Biochemist: A tyrosine on a strand lies amid the loops and helices of our site, on a DUF4177 domain-containing protein from Prevotellaceae. The target sequence is: MWGIYYKVNGKGQYKNYMDGTYTEMKKASDELIARATAKGFKMIRRAQGTGGVNLTYSDGKTRVEIVYVENERDREWLAFFDKCQAEREAKAA

The starting antibody Fv, numbered sequentially along each chain, is: VH: EVQLVESGGGLVKPGGSLKLSCAASGFTFDEYAMSWVRQTPEKRLEWVAMIYAVLDLTYYPDSVKGRFTISRDNAKNTLYLQMSSLRSEDTAMYYCARPRKSNMLDYWGQGTLVTVSA VL: DIQMTQSPASQSASLGESVTITCLASQTISRFLAWYQQKPGKSPQLLIYAASRLADGVPSRFSGSGSGTKFSFKISSLQAEDFVSYYCQQNLNNYLTFGGGTKLEIK

Modelled complex:
């Protein structure tokens, strides 16, 4: 089962979808991609790991990340990773 | 500091309409999703609308779908809730709230009261 | 629709005691649960996210646990300001739902 996260500029909001079937996940993903494409965003990165996929779109000014996570542990790990990243950025500033 | 200030509440008759506003400051408003949550006289909390940043996605529970419209004006840092076909069960304190990671609500406004009564 | 059943609806306790509040989800929500405190006349404030993680500035006497469908919120060594209302909220998806609330009253 897959959940879908959505980030704006690496530190925006996450959107959770309920864990769903492949068809539900694909419909949600295609809608997000279609909306990004309609606003002039283009894919600049695709990253794939054991528990998830991260698609990054950009219009040159704003980055939108569409993140697929297979299970609850990957969602929890991604939340922890984001906290650690924010702490490193605050310390570096 | 993050601030959310609701306005536009009042007394309205059943079947009427009302538009709420939420002025946001202290953060980059256009990067965040925004939400409306209401609290009934019985103190029950109910989420009523969500709008995403950038991609203009909106979500509503069945109880208000088709009657309420969430919108935003990023140039004015303002969130809106257009309510129509109001019913007595829509009587509540309406809060705007800022979702963070995984849609937890980390900042809430002070609320604006909507009373639907004949 | 994910229903959250929060219990008890009210609870009496004395200063220095501990209390536990529970929320039951109608289906698995993994760890996607938050706890809020609401003081009279104020809006809710986030205390705990991801079932067990304290929000910034929240005292360590507050704690949360659980995963799946059953979640607990505990206040240790109750202080006077803790005798207010508490709510759980699931955030598994875009359709947020809250527990019915618990009012904590001083004995």
């Amino acid at each position: 089962m897959w959940g879908i996260y959505y980030k704006v500029n690496g530190k925006g909001q996450y959107k959770n979808y309920m864990d769903g079937t492949y068809t539900e996940m694909k419909k949600a993903s295609d809608e997000l991609i279609a909306r990004a494409t309609a606003k002039g965003f283009k894919m600049i990165r695709r990253a794939q790991g054991t528990g998830g996929v991260n698609l990054t779109y950009s219009d040159g000014k704003t980055r939108v990340e569409i993140v697929y996570v297979e299970n609850e542990r990957d969602r929890e790990w991604l939340a922890f990773f984001d906290k650690c990243q924010a702490e490193r950025e605050a310390k570096a500033a | 500091e993050v601030q959310l200030v609701e306005s536009g509440g009042g007394l309205v008759k059943p079947g009427g309409s009302l538009k709420l506003s939420c002025a946001a400051s202290g953060f980059t408003f256009d990067e965040y999703a925004m939400s409306w949550v209401r609290q009934t006289p019985e103190k029950r909390l109910e989420w009523v609308a969500m709008i995403y940043a950038v991609l203009d996605l909106t979500y509503y529970p069945d109880s208000v779908k088709g009657r309420f419209t969430i919108s935003r004006d990023n140039a004015k840092n303002t969130l809106y809730l257009q309510m129509s076909s109001l019913r007595s069960e829509d009587t509540a304190m309406y809060y705007c709230a800022r979702p963070r990671k995984s849609n937890m609500l980390d900042y809430w406004g002070q609320g604006t009261l909507v009373t639907v009564s004949a | 629709d994910i229903q959250m059943t929060q219990s008890p609806a009210s609870q009496s306790a004395s200063l220095g005691e501990s209390v536990t509040i529970t929320c039951l989800a109608s289906q698995t929500i993994s760890r996607f649960l938050a706890w809020y405190q609401q003081k009279p006349g104020k809006s809710p404030q986030l205390l705990i996210y991801a079932a067990s993680r304290l929000a910034d500035g929240v005292p360590s006497r507050f704690s949360g646990s659980g995963s799946g469908t059953k979640f607990s919120f505990k206040i240790s060594s109750l202080q006077a300001e803790d005798f207010v209302s508490y709510y759980c909220q699931q955030n598994l998806n875009n359709y947020l739902t809250f527990g019915g609330g618990t009012k904590l009253e001083i004995k």

Structural biologist: That tyrosine is target Tyr6, which begins against heavy-chain CDR-H2. All structures and binding effects here are predicted, and none is measured. Each step is compared with the parent, the best design so far.

Biochemist: Judge the variant with heavy-chain p.Arg100Glu and light-chain p.Asn91Gly: does binding drop?

Structural biologist: No, it is predicted to climb, and this becomes the parent. In CDR-H3, Arg100 grazes target Tyr14, while Glu100 grazes target Gly12. Neither light-chain residue, in CDR-L3, makes a lasting contact. Acid may suit the lysine-rich target loop, but neither mutation can be credited alone.

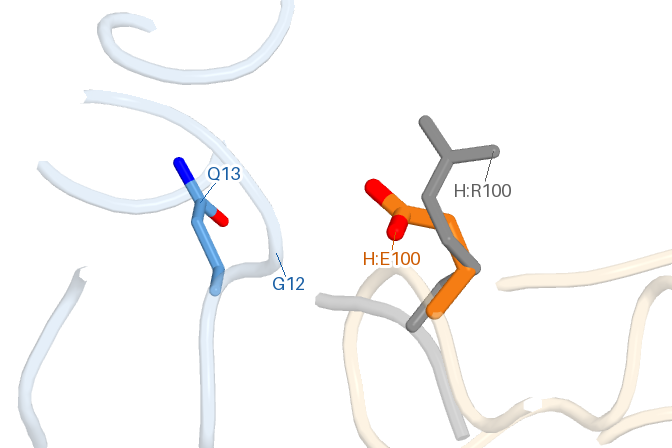
Heavy-chain p.Arg100Glu near target Gly12 and Gln13, with the old side chain gray, the new one orange and target residues blue. Dashes in these pictures mark polar contacts in a single prediction; the discussion ignores those that don't recur across predictions.

Biochemist: How would you describe the impact of light-chain p.Leu92Val?

Structural biologist: Strongly negative, by prediction. Leu92 in CDR-L3 rests against target Tyr17, whereas valine only brushes target Asp19. The shorter side chain probably lacks the reach to pack here.

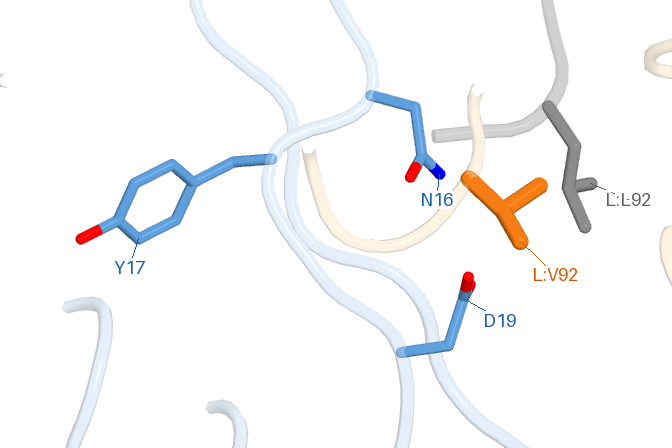
Light-chain p.Leu92Val with target Asn16, Tyr17 and Asp19.

Biochemist: Gain, loss or no change from light-chain p.Asn94Arg?

Structural biologist: A predicted loss. Asn94, also in CDR-L3, lies against target Asn16. Arginine packs on target Tyr17 and hydrogen-bonds to its backbone, and the light-chain Leu92 backbone gains a bond to target Asn16. These added contacts leave the loss unexplained.

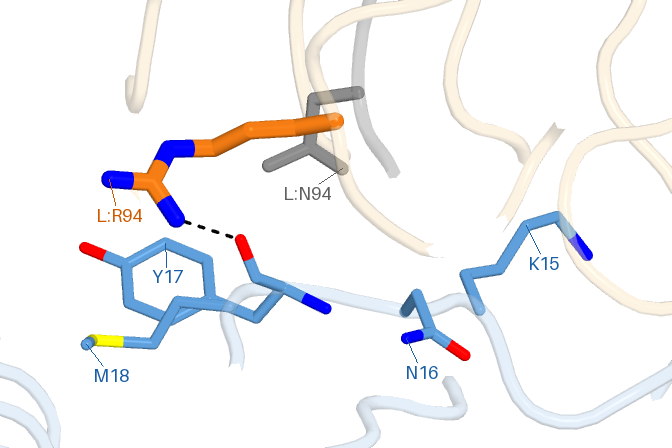
Light-chain p.Asn94Arg with target Lys15, Asn16, Tyr17 and Met18.

Biochemist: Judge heavy-chain p.Leu57Lys: does binding drop?

Structural biologist: Yes, the computed drop is steep. Leu57 in CDR-H2 nestles against target Tyr6 and Arg35, while the lysine variant has no reliable placement. A positive charge beside that arginine may be unwelcome.

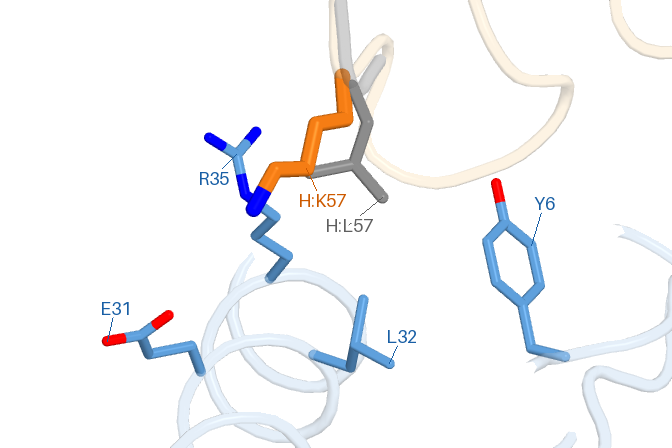
Heavy-chain p.Leu57Lys, laid onto the parent's pose, with target Tyr6, Glu31, Leu32 and Arg35.

Biochemist: What is the impact of heavy-chain p.Tyr59His?

Structural biologist: Negative, the prediction says. Tyr59 in CDR-H2 has no persistent contact in this parent. Histidine hydrogen-bonds to target Tyr17 and the antibody shifts, so the local contacts don't account for the decline.

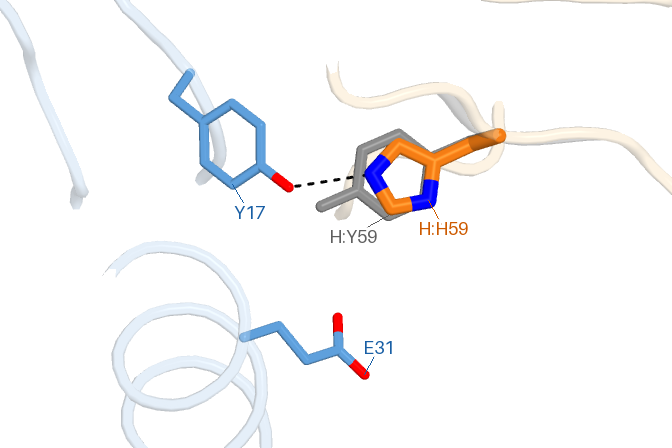
Heavy-chain p.Tyr59His, with the parent laid onto the new pose, near target Tyr17 and Glu31.

Biochemist: Gain, loss or no change from heavy-chain p.Lys101Glu?

Structural biologist: A predicted gain, and it carries forward. Lys101 in CDR-H3 hardly reaches target Gln13. Glutamate packs against it and forms a hydrogen bond as the pose shifts. A carboxylate is a good acceptor, and plausibly suits a target loop bearing Lys11 and Lys15.

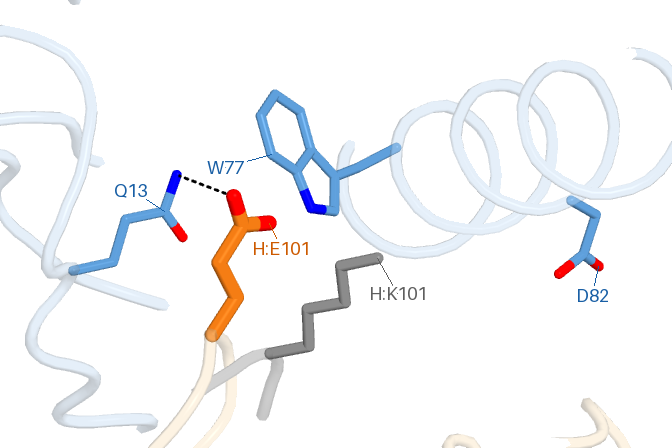
Heavy-chain p.Lys101Glu with target Gln13, Trp77 and Asp82.

Biochemist: Judge heavy-chain p.Ser102Asp with light-chain p.Asn94Ile: does binding drop?

Structural biologist: Yes, it is expected to. Ser102 in CDR-H3 skims target Lys15, while aspartate forms a salt bridge with target Arg75 but sits near the like-charged target Asp74. Light-chain position 94 trades target Tyr14 for Tyr17. In the shifted pose, light-chain Arg31 also nears target Arg75. Heavy-chain Val54 gains packing, but heavy-chain Leu57 and Glu101 lose some. Repulsion may contribute, though the mutations can't be separated.

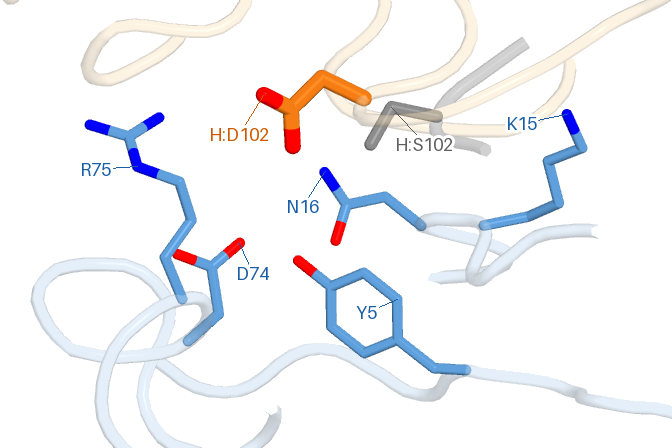
Heavy-chain p.Ser102Asp with target Lys15, Asp74 and Arg75.

Biochemist: How would you describe heavy-chain p.Leu57Val with light-chain p.Leu92Tyr?

Structural biologist: Positive, by prediction, and both enter the parent. Heavy-chain Val57 keeps target Arg35 but releases target Tyr6 and Tyr14. Light-chain Tyr92 packs on target Met18, giving up leucine's packing and backbone bond with target Tyr17. As the pose shifts, heavy-chain Leu55 gains target Leu32 and Val64, and heavy-chain Glu101 swaps packing on target Gln13 for a bond to the target Gly12 backbone. Better hydrophobic seating may explain the gain, which belongs to the pair.

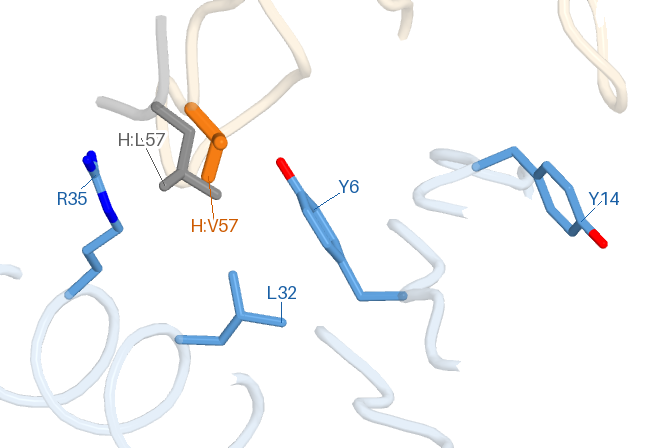
Heavy-chain p.Leu57Val with target Tyr6, Tyr14, Leu32 and Arg35.

Biochemist: Gain, loss or no change from heavy-chain p.Glu101Phe?

Structural biologist: A large predicted loss. Phenylalanine's ring cannot replace glutamate's hydrogen bond, and only grazes target Gly12 and Gln13. Heavy-chain Tyr52 also loses target Gln13, and light-chain Ala50 loses target Phe81, suggesting that glutamate steadies the wider interface.

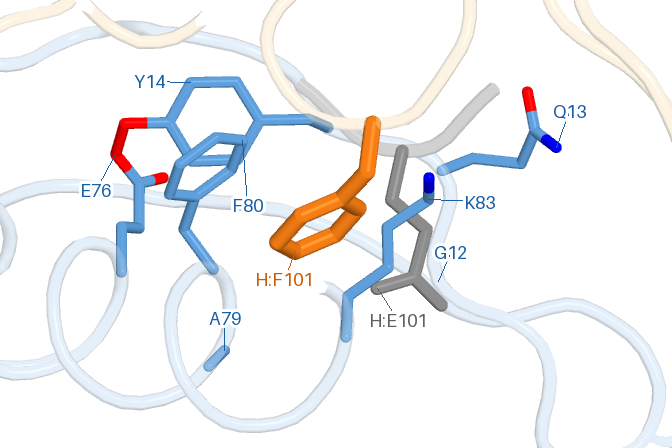
Heavy-chain p.Glu101Phe with target Gly12, Gln13 and Tyr14.

Biochemist: Judge heavy-chain p.Glu31Asp with light-chain p.Asn94Arg: does binding drop?

Structural biologist: Yes, modelled binding falls. Heavy-chain Glu31 in CDR-H1 packs on target Val8, hydrogen-bonds to target Asn9 and Gln13, and forms a salt bridge with target Lys11. Aspartate, one carbon shorter, keeps only Val8. Light-chain position 94 loses its packing on target Lys15, which heavy-chain Tyr52 picks up. That arginine fares poorly alone in an earlier parent, so aspartate's share is uncertain.

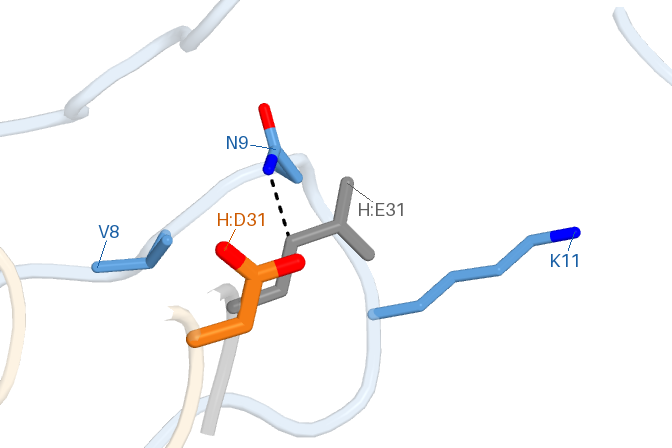
Heavy-chain p.Glu31Asp with target Val8, Asn9 and Lys11.

Biochemist: And the impact of heavy-chain p.Val54Tyr?

Structural biologist: Sharply negative, as computed. Val54 in CDR-H2 fits among target Val8, Phe41 and Val64. Tyrosine keeps Val8, reaches target Thr62 and gains a backbone bond to target Lys39, but leaves Phe41 and Val64. Heavy-chain Glu31 loses target Val8 too. The hydrophobic patch seems too tight for a ring.

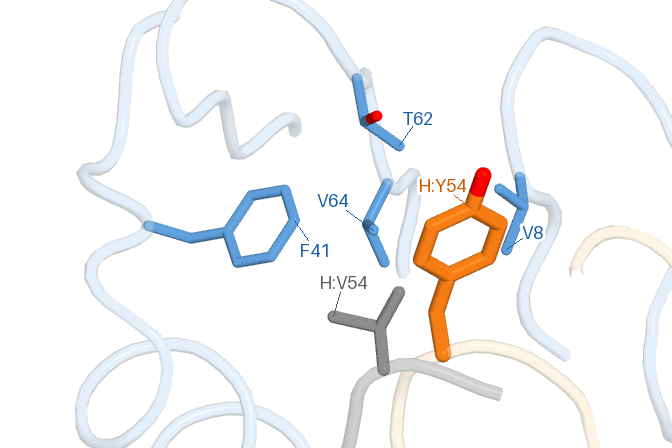
Heavy-chain p.Val54Tyr with target Val8, Phe41, Thr62 and Val64.

Biochemist: Gain, loss or no change from heavy-chain p.Tyr52Pro with heavy-chain p.Ser102Thr?

Structural biologist: A large predicted loss, with no dependable pose. Tyr52 in CDR-H2 packs on target Tyr6, Gln13 and Tyr14, bonding to the Tyr14 backbone, while heavy-chain Ser102 makes only glancing contacts. Proline removes the ring and constrains the loop, making it the likelier cause, though neither mutation is isolated.

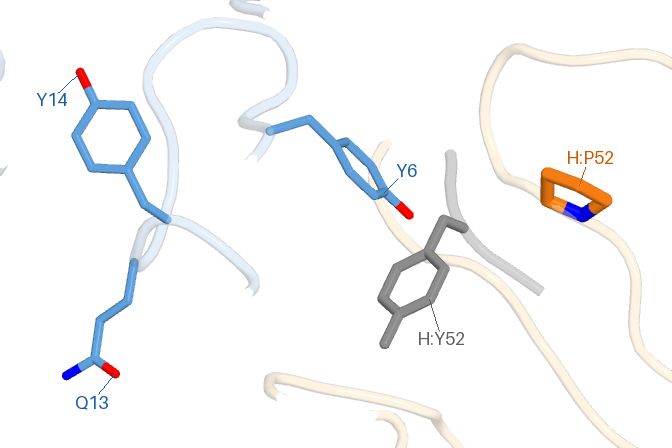
Heavy-chain p.Tyr52Pro with target Tyr6, Gln13 and Tyr14.

Biochemist: Judge heavy-chain p.Glu101Phe with light-chain p.Tyr92Leu: does binding drop?

Structural biologist: Yes, steeply, in the prediction. Phenylalanine again forfeits the bond to target Gly12. Light-chain position 92 moves from target Met18 back to Tyr17, and heavy-chain Leu55 loses target Val64. Phenylalanine alone already costs heavily, so this says little about the leucine.

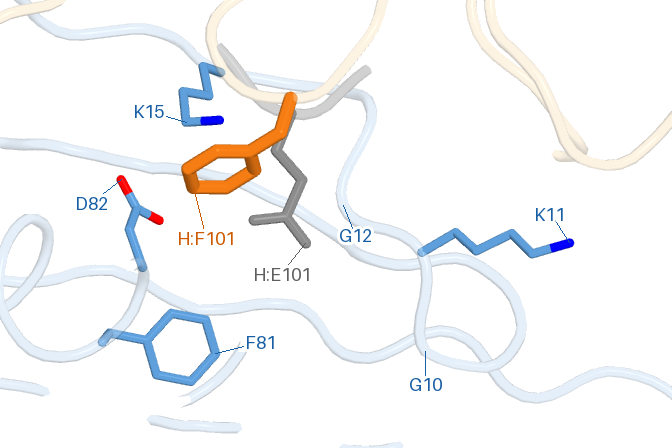
Heavy-chain p.Glu101Phe with target Lys11, Gly12 and Lys15.

Biochemist: How would you describe heavy-chain p.Glu101Arg?

Structural biologist: Strongly negative, by prediction. Arginine leaves target Gly12 for target Asp82 and Ala86, and the pose shifts. Heavy-chain Tyr52 gains target Lys15, but light-chain Phe32, Tyr49 and Ala50 lose their respective contacts with target Trp77, Gln85 and Phe81. Like lysine and phenylalanine, arginine lacks the acceptor this spot appears to prefer.

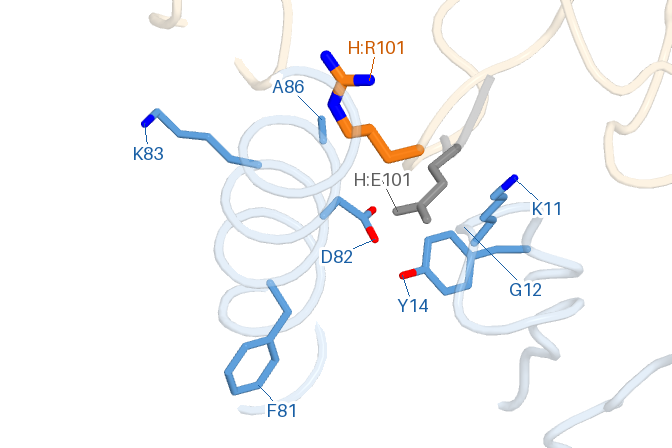
Heavy-chain p.Glu101Arg with target Gly12, Asp82 and Ala86.

Biochemist: Gain, loss or no change from heavy-chain p.Ala53Leu with light-chain p.Asn94Gln?

Structural biologist: A large computed loss. The backbone of heavy-chain Ala53, in CDR-H2, bonds to target Tyr6 and Gln13. Leucine keeps the Tyr6 bond and packs on target Val8 and Gln13, while heavy-chain Glu31 loses packing on target Val8 and its bond to Asn9. Light-chain Gln94 lets go of target Lys15, and light-chain Phe32 of target Trp77. Crowding by leucine is plausible, but either mutation could be responsible.

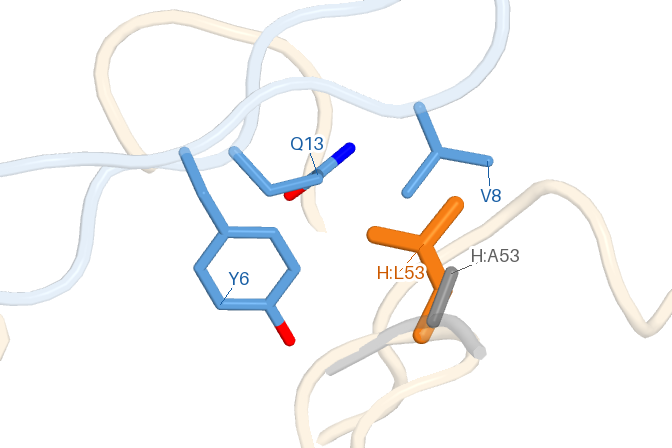
Heavy-chain p.Ala53Leu with target Tyr6, Val8 and Gln13.

Biochemist: Which design is best overall?

Structural biologist: The parent with heavy-chain p.Leu57Val, p.Arg100Glu and p.Lys101Glu, plus light-chain p.Asn91Gly and p.Leu92Tyr. Its interface is confidently modelled, and its predicted binding is far better than at the start. Its sequence is: VH: EVQLVESGGGLVKPGGSLKLSCAASGFTFDEYAMSWVRQTPEKRLEWVAMIYAVLDVTYYPDSVKGRFTISRDNAKNTLYLQMSSLRSEDTAMYYCARPEESNMLDYWGQGTLVTVSA VL: DIQMTQSPASQSASLGESVTITCLASQTISRFLAWYQQKPGKSPQLLIYAASRLADGVPSRFSGSGSGTKFSFKISSLQAEDFVSYYCQQGYNNYLTFGGGTKLEIK

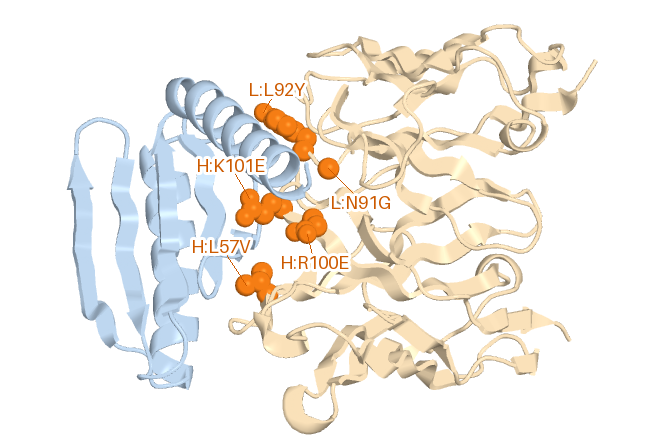
The whole final complex, with the target pale blue, the binder pale orange and side chains that differ from the start as orange spheres.

Biochemist: What does this target want from a binder?

Structural biologist: The predictions favor heavy-chain glutamates at 31 and 101, facing the target loop from Asn9 to Gln13. In heavy-chain CDR-H2, they favor Tyr52 beside target Tyr6, compact Ala53 and Val54, Leu55 in the hydrophobic patch, Asp56 paired with target Lys39, an aliphatic residue at 57 and Tyr59. On the light chain, they favor leucine or tyrosine at 92 and asparagine at 94, with Phe32, Tyr49 and Ala50 against the target helix bearing Trp77 and Phe81. They disfavor positive charge at heavy-chain 57 or 101, rings at heavy-chain 54 or 101, and valine at light-chain 92 or arginine at light-chain 94.